The target was the 3'-5' exoribonuclease Rv2179c-like domain-containing protein from Oceanospirillales.

Target sequence: MKTTPNEIMLDLETLDNKPTSAIIAIGAAAFNYDSDEMDTFYVNVHKWTSIAAGCTVDQGTLDWWARQGEAARTVLDAEDAIPLKEALKLFSDWVVKIRKSAHGMNVGIWGNDNTFDLTIMEHAFRVCNLPCPWNFWESRSVRTLVNVGMRLGVNPKKDIPREGVHHNAVDDSIHQVKYCKAIMVHIKWISSDLI

Starting minibinder sequence: RSRFSDLDGATSPRDLIRLAADAFADFFRSRRGDDADADDELDELREAALRQLRRLGDNPEAERQIAAFYAFARYYLQLQRQQQQ

Computed backbone of the complex, before any changes:
């Protein structure tokens, strides 16, 4: 059975909380529910180019950044940041690579939540005049899966320690994959008992 | 000679916006400590960008982008002042 990555977990660092939000980092993890294989993507985005594209900034979000620990705040001043349009092209190329390696499996795109991370990315692709690299029906919600898990008696957020830098987009993506997988293992266990 | 003379090299409104993005980023990277003139210097940067935009021809999108740079720069300056505790 094919177990190469066929799911993508996306997480963003932003300066607003709207679909138009300015992106300052893109993190993602490609995974498969039936394997431990993972491929990651990370890029810092030149925040002034996000603003130039027409993306928005929120004072409350900036105040939130001011309250974060120094390690989390390093994303604000990353020296290796690249322009938004170039970052989106790199991400799109990475998604295409994952799709090609998926050998005809459908590729799902996940956000915590899809109405936040995915809508922000869709807006960014639109204002940069780039095609979005996923179809709207491929969108998935971490929060919905977590809610299903909780109704089935699984709460992996309490049991899975956070690793890496809190509020680092790729580390957050990896963490979200872990608890989505934990929920799926439990669902498979329940369904095997019923059959 | 203007303090922000790199903007003089812009050949189009799009080129100006790229140069302005760098100029705003450099304003914050210059490691000016407690600089009492920072608000005035930020105003000078905005005016320099708008002057160059008028030279290159009216472009409402570029004008909005310069306004967005300036608005964010004012918030970012306040954020950095909070971090200097």
């Amino acid at each position: 059975m094919k177990t190469t990555p066929n799911e993508i977990m996306l997480d963003l660092e932003t300066l607003d909380n709207k679909p138009t939000s300015a992106i300052i980092a893109i993190g993602a993890a490609a995974f498969n529910y039936d394997s431990d294989e993972m491929d990651t993507f990370y890029v810092n985005v030149h925040k002034w180019t996000s603003i130039a594209a027409g993306c928005t900034v929120d004072q409350g979000t900036l105040d939130w950044w001011a309250r974060q620990g120094e390690a989390a705040r390093t994303v604000l001043d990353a020296e290796d940041a690249i322009p938004l349009k170039e970052a989106l092209k790199l991400f799109s190329d990475w998604v295409v690579k994952i799709r090609k390696s998926a050998h005809g499996m459908n590729v799902g795109i996940w956000g915590n939540d899809n109405t936040f991370d995915l809508t922000i990315m869709e807006h960014a692709f639109r204002v940069c005049n780039l095609p979005c690299p996923w179809n709207f029906w491929e969108s998935r919600s971490v929060r919905t899966l977590v809610n299903v898990g909780m109704r089935l008696g699984v709460n992996p957020k309490k049991d899975i320690p956070r690793e890496g830098v809190h509020h680092n987009a790729v580390d957050d993506s990896i963490h979200q994959v872990k608890y989505c997988k934990a929920i799926m293992v439990h669902i498979k266990w329940i369904s095997s008992d019923l059959i | 000679r203007s303090r922000f003379s790199d903007l003089d090299g812009a050949t189009s409104p799009r080129d100006l916006i790229r140069l302005a993005a760098d100029a705003f980023a450099d304003f914050f990277r210059s490691r000016r400590g407690d600089d009492a003139d920072a608000d005035d210097e930020l105003d000078e940067l905005r005016e320099a960008a708008l002057r160059q935009l008028r030279r290159l021809g009216d472009n409402p999108e570029a004008e909005r982008q310069i306004a967005a740079f300036y608005a964010f720069a004012r918030y970012y300056l306040q954020l950095q002042r909070q971090q200097q505790q």

Every structure and outcome described here reflects a computational prediction of the interface rather than a laboratory measurement.

Engineered into the starting design, the A21M substitution tightened predicted binding. In binder helix 2, A21 had rested against target W48; methionine kept that contact and also reached target T49, while binder A73 eased away from W48. The longer nonpolar side chain probably covered more of this surface. The mutant became the reference, the best design so far and the basis for further substitutions.

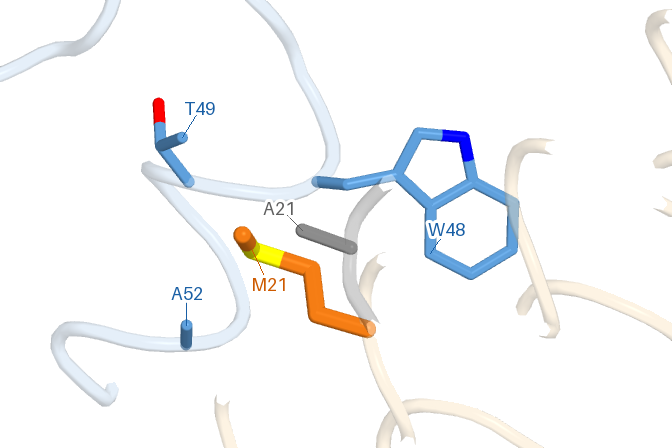
A21M beside target W48, T49 and A52, with the old side chain in gray, the new one in orange and target residues in blue. Each close-up shows one of several predicted models, with close polar atoms joined by dashes; only those that persist from model to model count as bonds in the text.

Mutant Y76W was predicted to bind more loosely than the reference and was dropped. In helix 4, Y76 lay against target K47 and hydrogen-bonded to target D77. Tryptophan touched target K47, L76 and D77 but made no such bond, suggesting that extra ring surface could not replace the tyrosine hydroxyl.

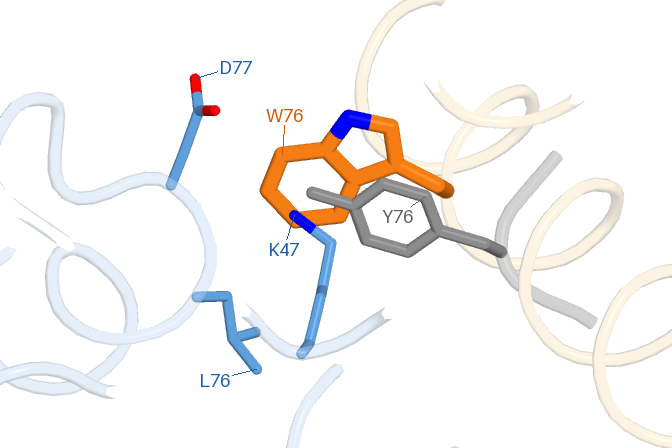
Y76W with target K47, L76 and D77.

L79V amounted to a neutral substitution for predicted binding and was not kept. The shorter helix 4 side chain gave up target A66 and only grazed target R73. Gains elsewhere may have compensated: binder I17 and A68 met target A52 and V57, respectively, and binder Q65 hydrogen-bonded to the backbone of target I51.

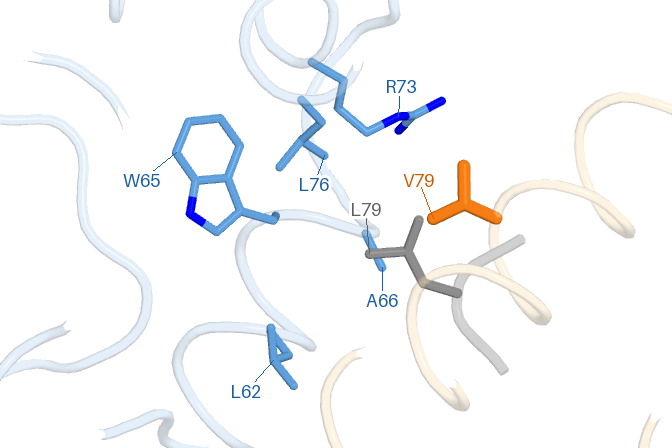
L79V with target L62, W65, A66, R73 and L76.

Introduced into the reference, A73R greatly weakened predicted binding and was discarded. Binder A73, in helix 4, had lain at the edge of target W48, and the mutant could not be placed reliably on the target. A long, charged side chain may have crowded the nonpolar packing around that tryptophan.

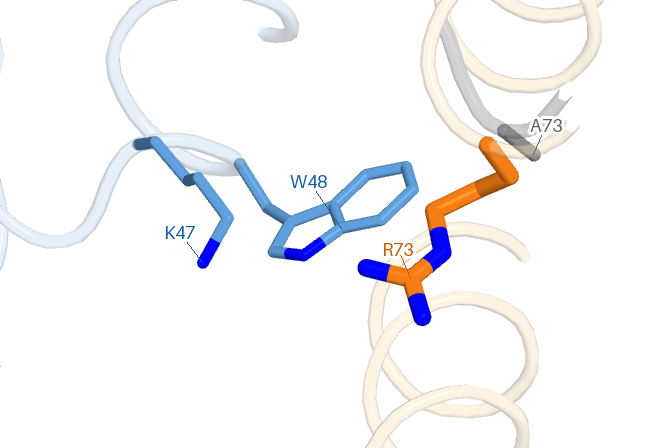
A73R laid onto the reference's pose, with target K47 and W48.

The double mutant F24V/A68V was predicted to bind far more loosely and was rejected. In the reference, F24 of helix 2 pressed against target W48, and A68 of helix 4 brushed target I51. No dependable complex emerged. Loss of the aromatic ring, a branched side chain in a tight space, or both could have been responsible.

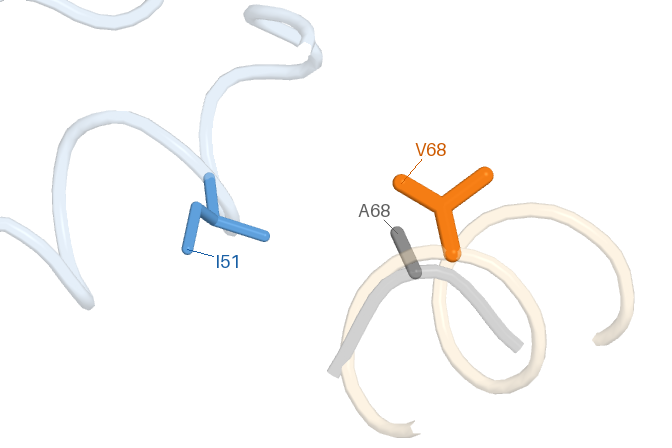
A68V laid onto the reference's pose, with target I51.

F28Q represented a large setback for predicted binding and was not retained. F28 was another of the helix 2 residues around target W48, and with glutamine the binding mode became uncertain. A polar amide was presumably a poor substitute for the ring, either against the tryptophan or within the binder's own fold.

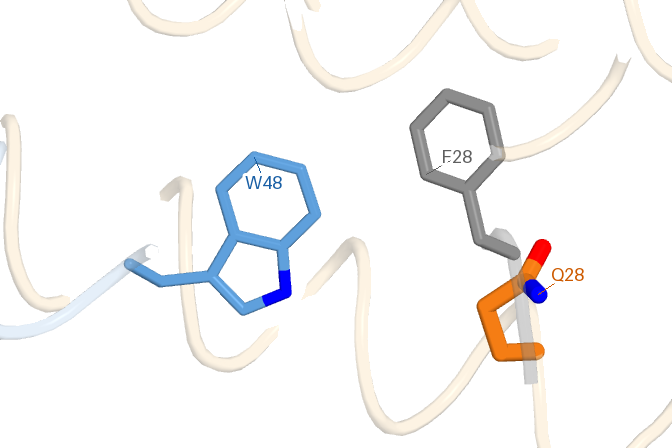
F28Q with target W48.

Built into the reference together, R64E and L79E sharply loosened modelled binding, and neither was kept. In helix 4, R64 had skimmed target G54 and L79 had leaned on target A66; the mutant had no well-defined placement. The shift toward negative charge may have been unfavorable near acidic target residues, but the two effects could not be separated.

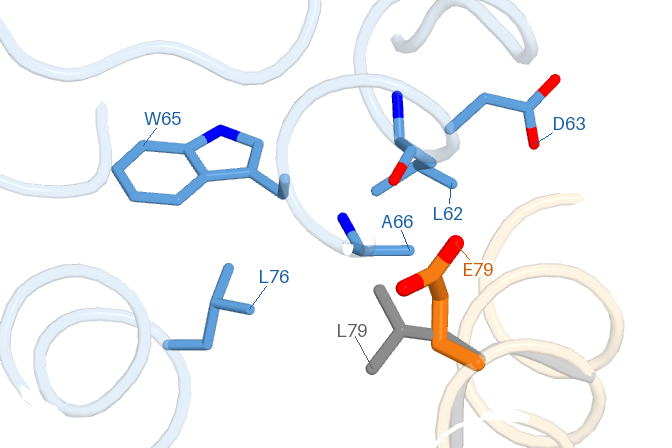
L79E laid onto the reference's pose, with target L62, D63, W65, A66 and L76.

Mutant A68Q was computed to be a much weaker binder than the reference and was set aside. Alanine had made only glancing contact with target I51, yet glutamine left no credible bound arrangement. Position 68 probably had little room for a larger side chain, a reading also consistent with F24V/A68V.

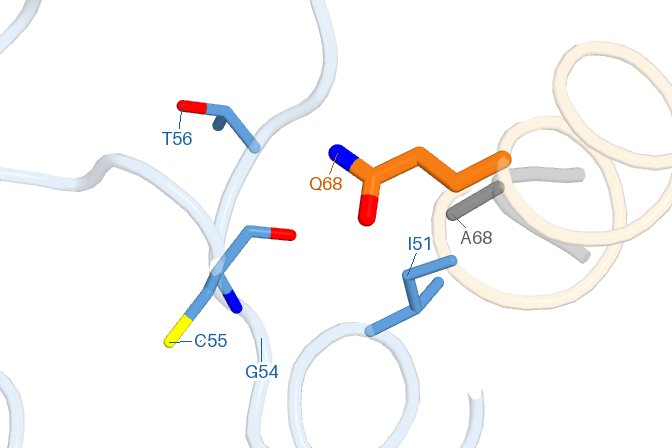
A68Q with target I51, G54, C55 and T56.

R64L was a severe downgrade in predicted binding and was not adopted. The mutant's position on the target was unresolved, which the marginal contact between R64 and target G54 did not explain. Both mutants lacking this arginine fared badly, so its positive charge or polarity may have mattered.

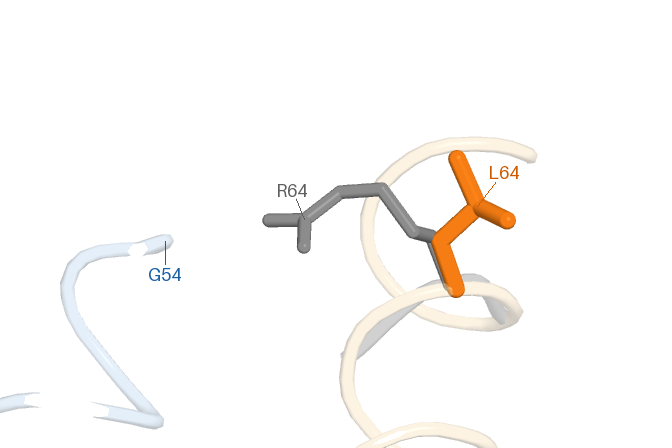
R64L laid onto the reference's pose, with target G54.

Combined in the reference, A73F and Y76K greatly reduced predicted affinity and were discarded. No reliable complex was obtained. Phenylalanine added bulk beside target W48, while lysine removed the tyrosine that engaged target K47 and D77 and brought a like charge near K47. Either substitution could have caused the loss.

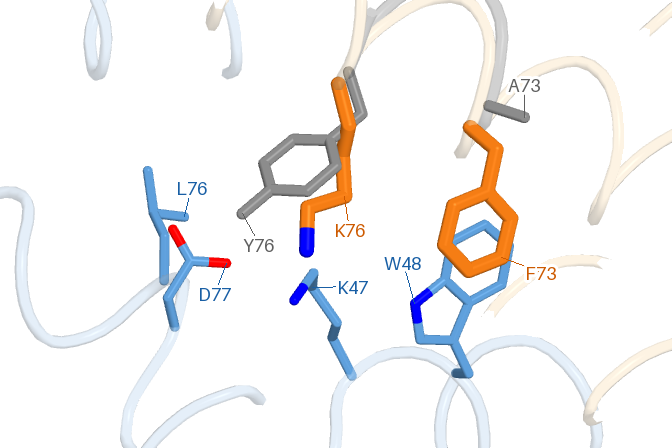
Y76K and A73F laid onto the reference's pose, with target K47, W48, L76 and D77.

Mutant Y76D was expected to bind far more weakly, leaving the reference unchanged. Its interface could not be modelled with confidence. Aspartate could in principle pair with target K47, but it lacked the reach and packing surface of tyrosine and may have been repelled by target D77.

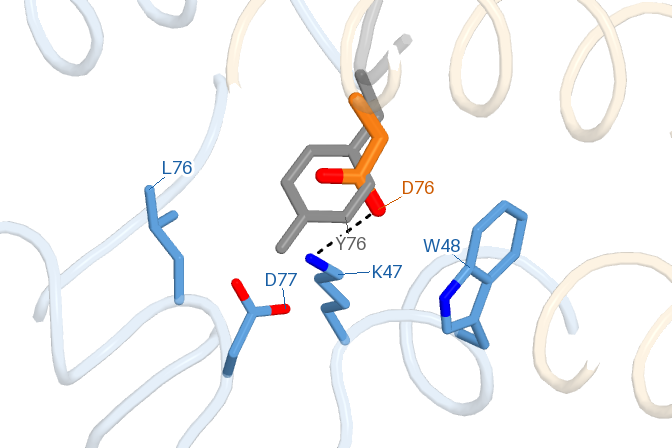
Y76D with target K47, W48, L76 and D77.

F24Y counted as a downgrade in predicted binding and was dropped. Tyrosine lay against target W48 as phenylalanine had, and binder I17, Q65 and Y76 gained packing with target A52, G54 and D77, respectively. These contacts did not account for the decline; one possibility was the cost of placing a hydroxyl in nonpolar surroundings.

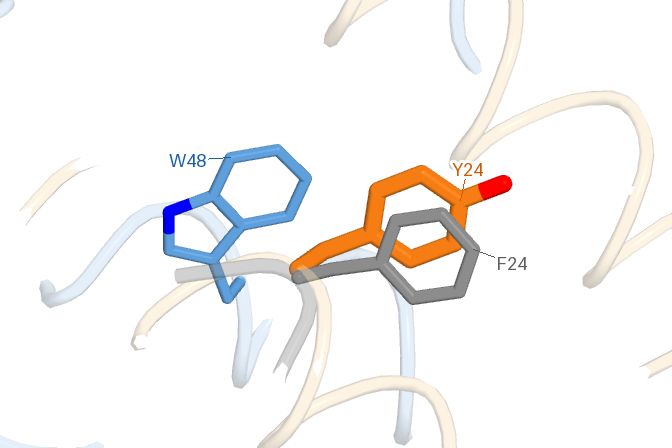
F24Y with target W48.

Engineered into helix 4 together, Q65R and F72L tightened predicted binding, and this mutant became the reference. R65 kept the hydrogen bond to the backbone of target A52 and added packing against that residue. L72 retained the contacts of F72 with target L15, K47, W48 and I51 but no longer reached V57 or L62.

Elsewhere, binder I17, Y75 and Y76 gained packing with target A52, W65 and D77, respectively, while binder F28 drew away from target W48 and binder L79 from target A66. The helices may have settled into a better fit, although neither substitution could be credited alone.

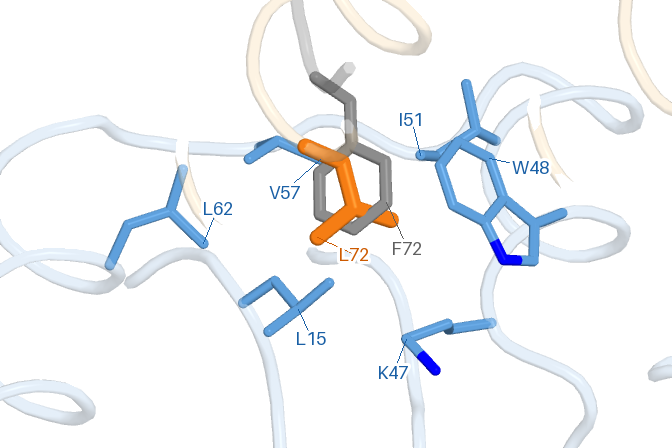
F72L with target L15, K47, W48, I51, V57 and L62.

Mutant A71L was predicted to bind more tightly than the reference and replaced it. Alanine at this helix 4 position had scarcely reached target L62, whereas leucine nestled against target V57, Q59 and L62. The larger aliphatic side chain apparently filled a mostly nonpolar patch, including surface that position 72 no longer covered.

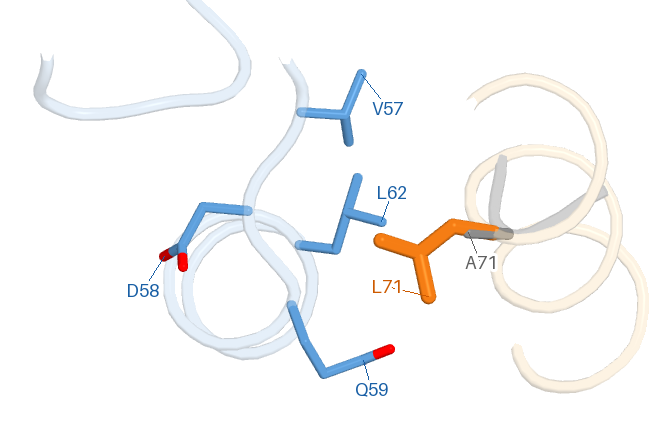
A71L with target V57, D58, Q59 and L62.

The pair Y75F/L79Q was an upgrade in predicted binding and was carried forward. In helix 4, Y75 had contacted target L62 and A66; F75 added target W65 and L76. Position 79 stayed peripheral, grazing target A66 instead of target R73. Binder A68 closed in on target I51, and binder Y76 lost both its hydrogen bond and its packing with target D77. A better fit of the hydroxyl-free ring among nonpolar residues was a plausible cause, but Y75F was not tested alone.

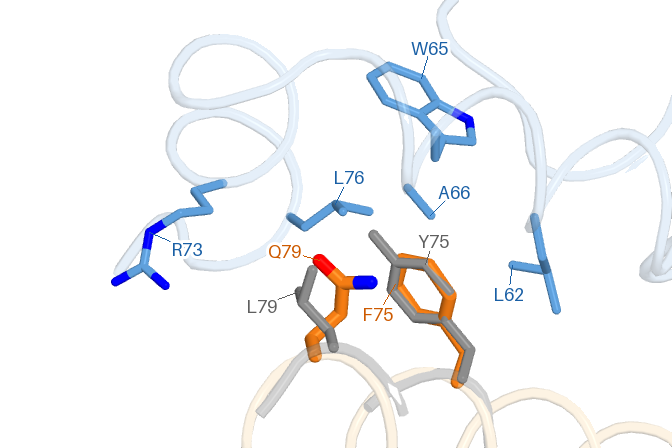
Y75F and L79Q with target L62, W65, A66, R73 and L76.

Placed in the new reference, A68G left predicted binding about the same and was not kept. Alanine had sat against target I51 and V57, which glycine only brushed, and binder Y76 regained its hydrogen bond to target D77. Position 68 seemed to tolerate losing bulk better than gaining it, although the larger residues were tried in an earlier reference.

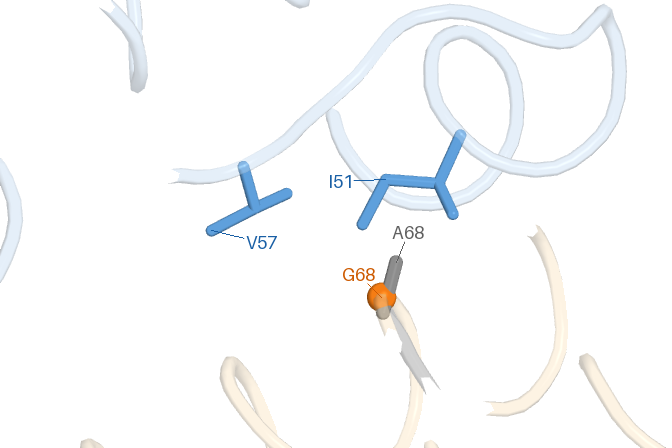
A68G with target I51 and V57.

Mutant Q83A was predicted to be on par with the reference, which was retained. Neither glutamine nor alanine made lasting contact with the target from this site near the end of helix 4, which probably explained the lack of effect.

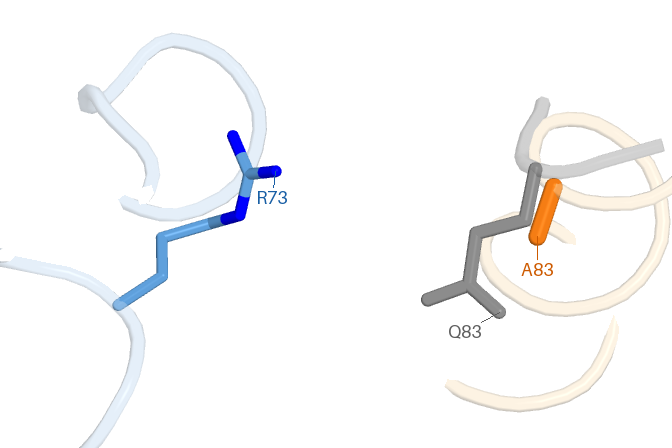
Q83A with target R73.

The best design overall carried A21M, Q65R, A71L, F72L, Y75F and L79Q. It was predicted to bind far better than the starting design, with a confidently modelled interface.

Final sequence: RSRFSDLDGATSPRDLIRLAMDAFADFFRSRRGDDADADDELDELREAALRQLRRLGDNPEAERRIAAFYLLARFYLQQQRQQQQ

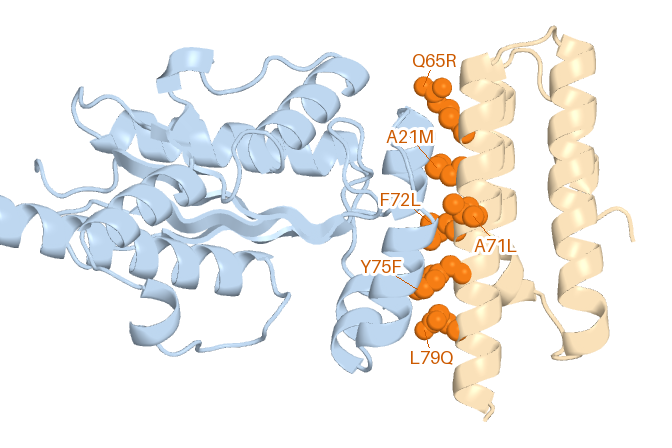
The final complex, with the target in pale blue, the binder in pale orange and side chains that differ from the start as orange spheres.

Taken together, the predictions favored a largely nonpolar face on binder helices 2 and 4, centered on target W48. Binder M21, F24, A25, F69, L72 and Y76 surrounded that tryptophan, with methionine preferred to alanine at 21 and phenylalanine to tyrosine at 24. The adjoining patch of target V57, Q59, L62, W65, A66 and L76 suited leucine at binder position 71 and, in a paired substitution, phenylalanine at 75. Binder I17 and R65 covered target A52, with R65 hydrogen-bonding to the backbones of target A52 and A53. Binder position 76 favored tyrosine, which combined ring packing with hydrogen bonds, in the final design to target K47 and the backbone of target L76.

The predictions also favored keeping binder positions 68 and 73 small and retaining F28 and R64, even though neither of those two was a main contact in the final complex. Position 79 accepted uncharged replacements, and 83 accepted alanine. The changes to avoid were bulk at 68 or 73, added polarity at 24 or 28, loss of the arginine at 64, and tryptophan or a charged side chain at 76.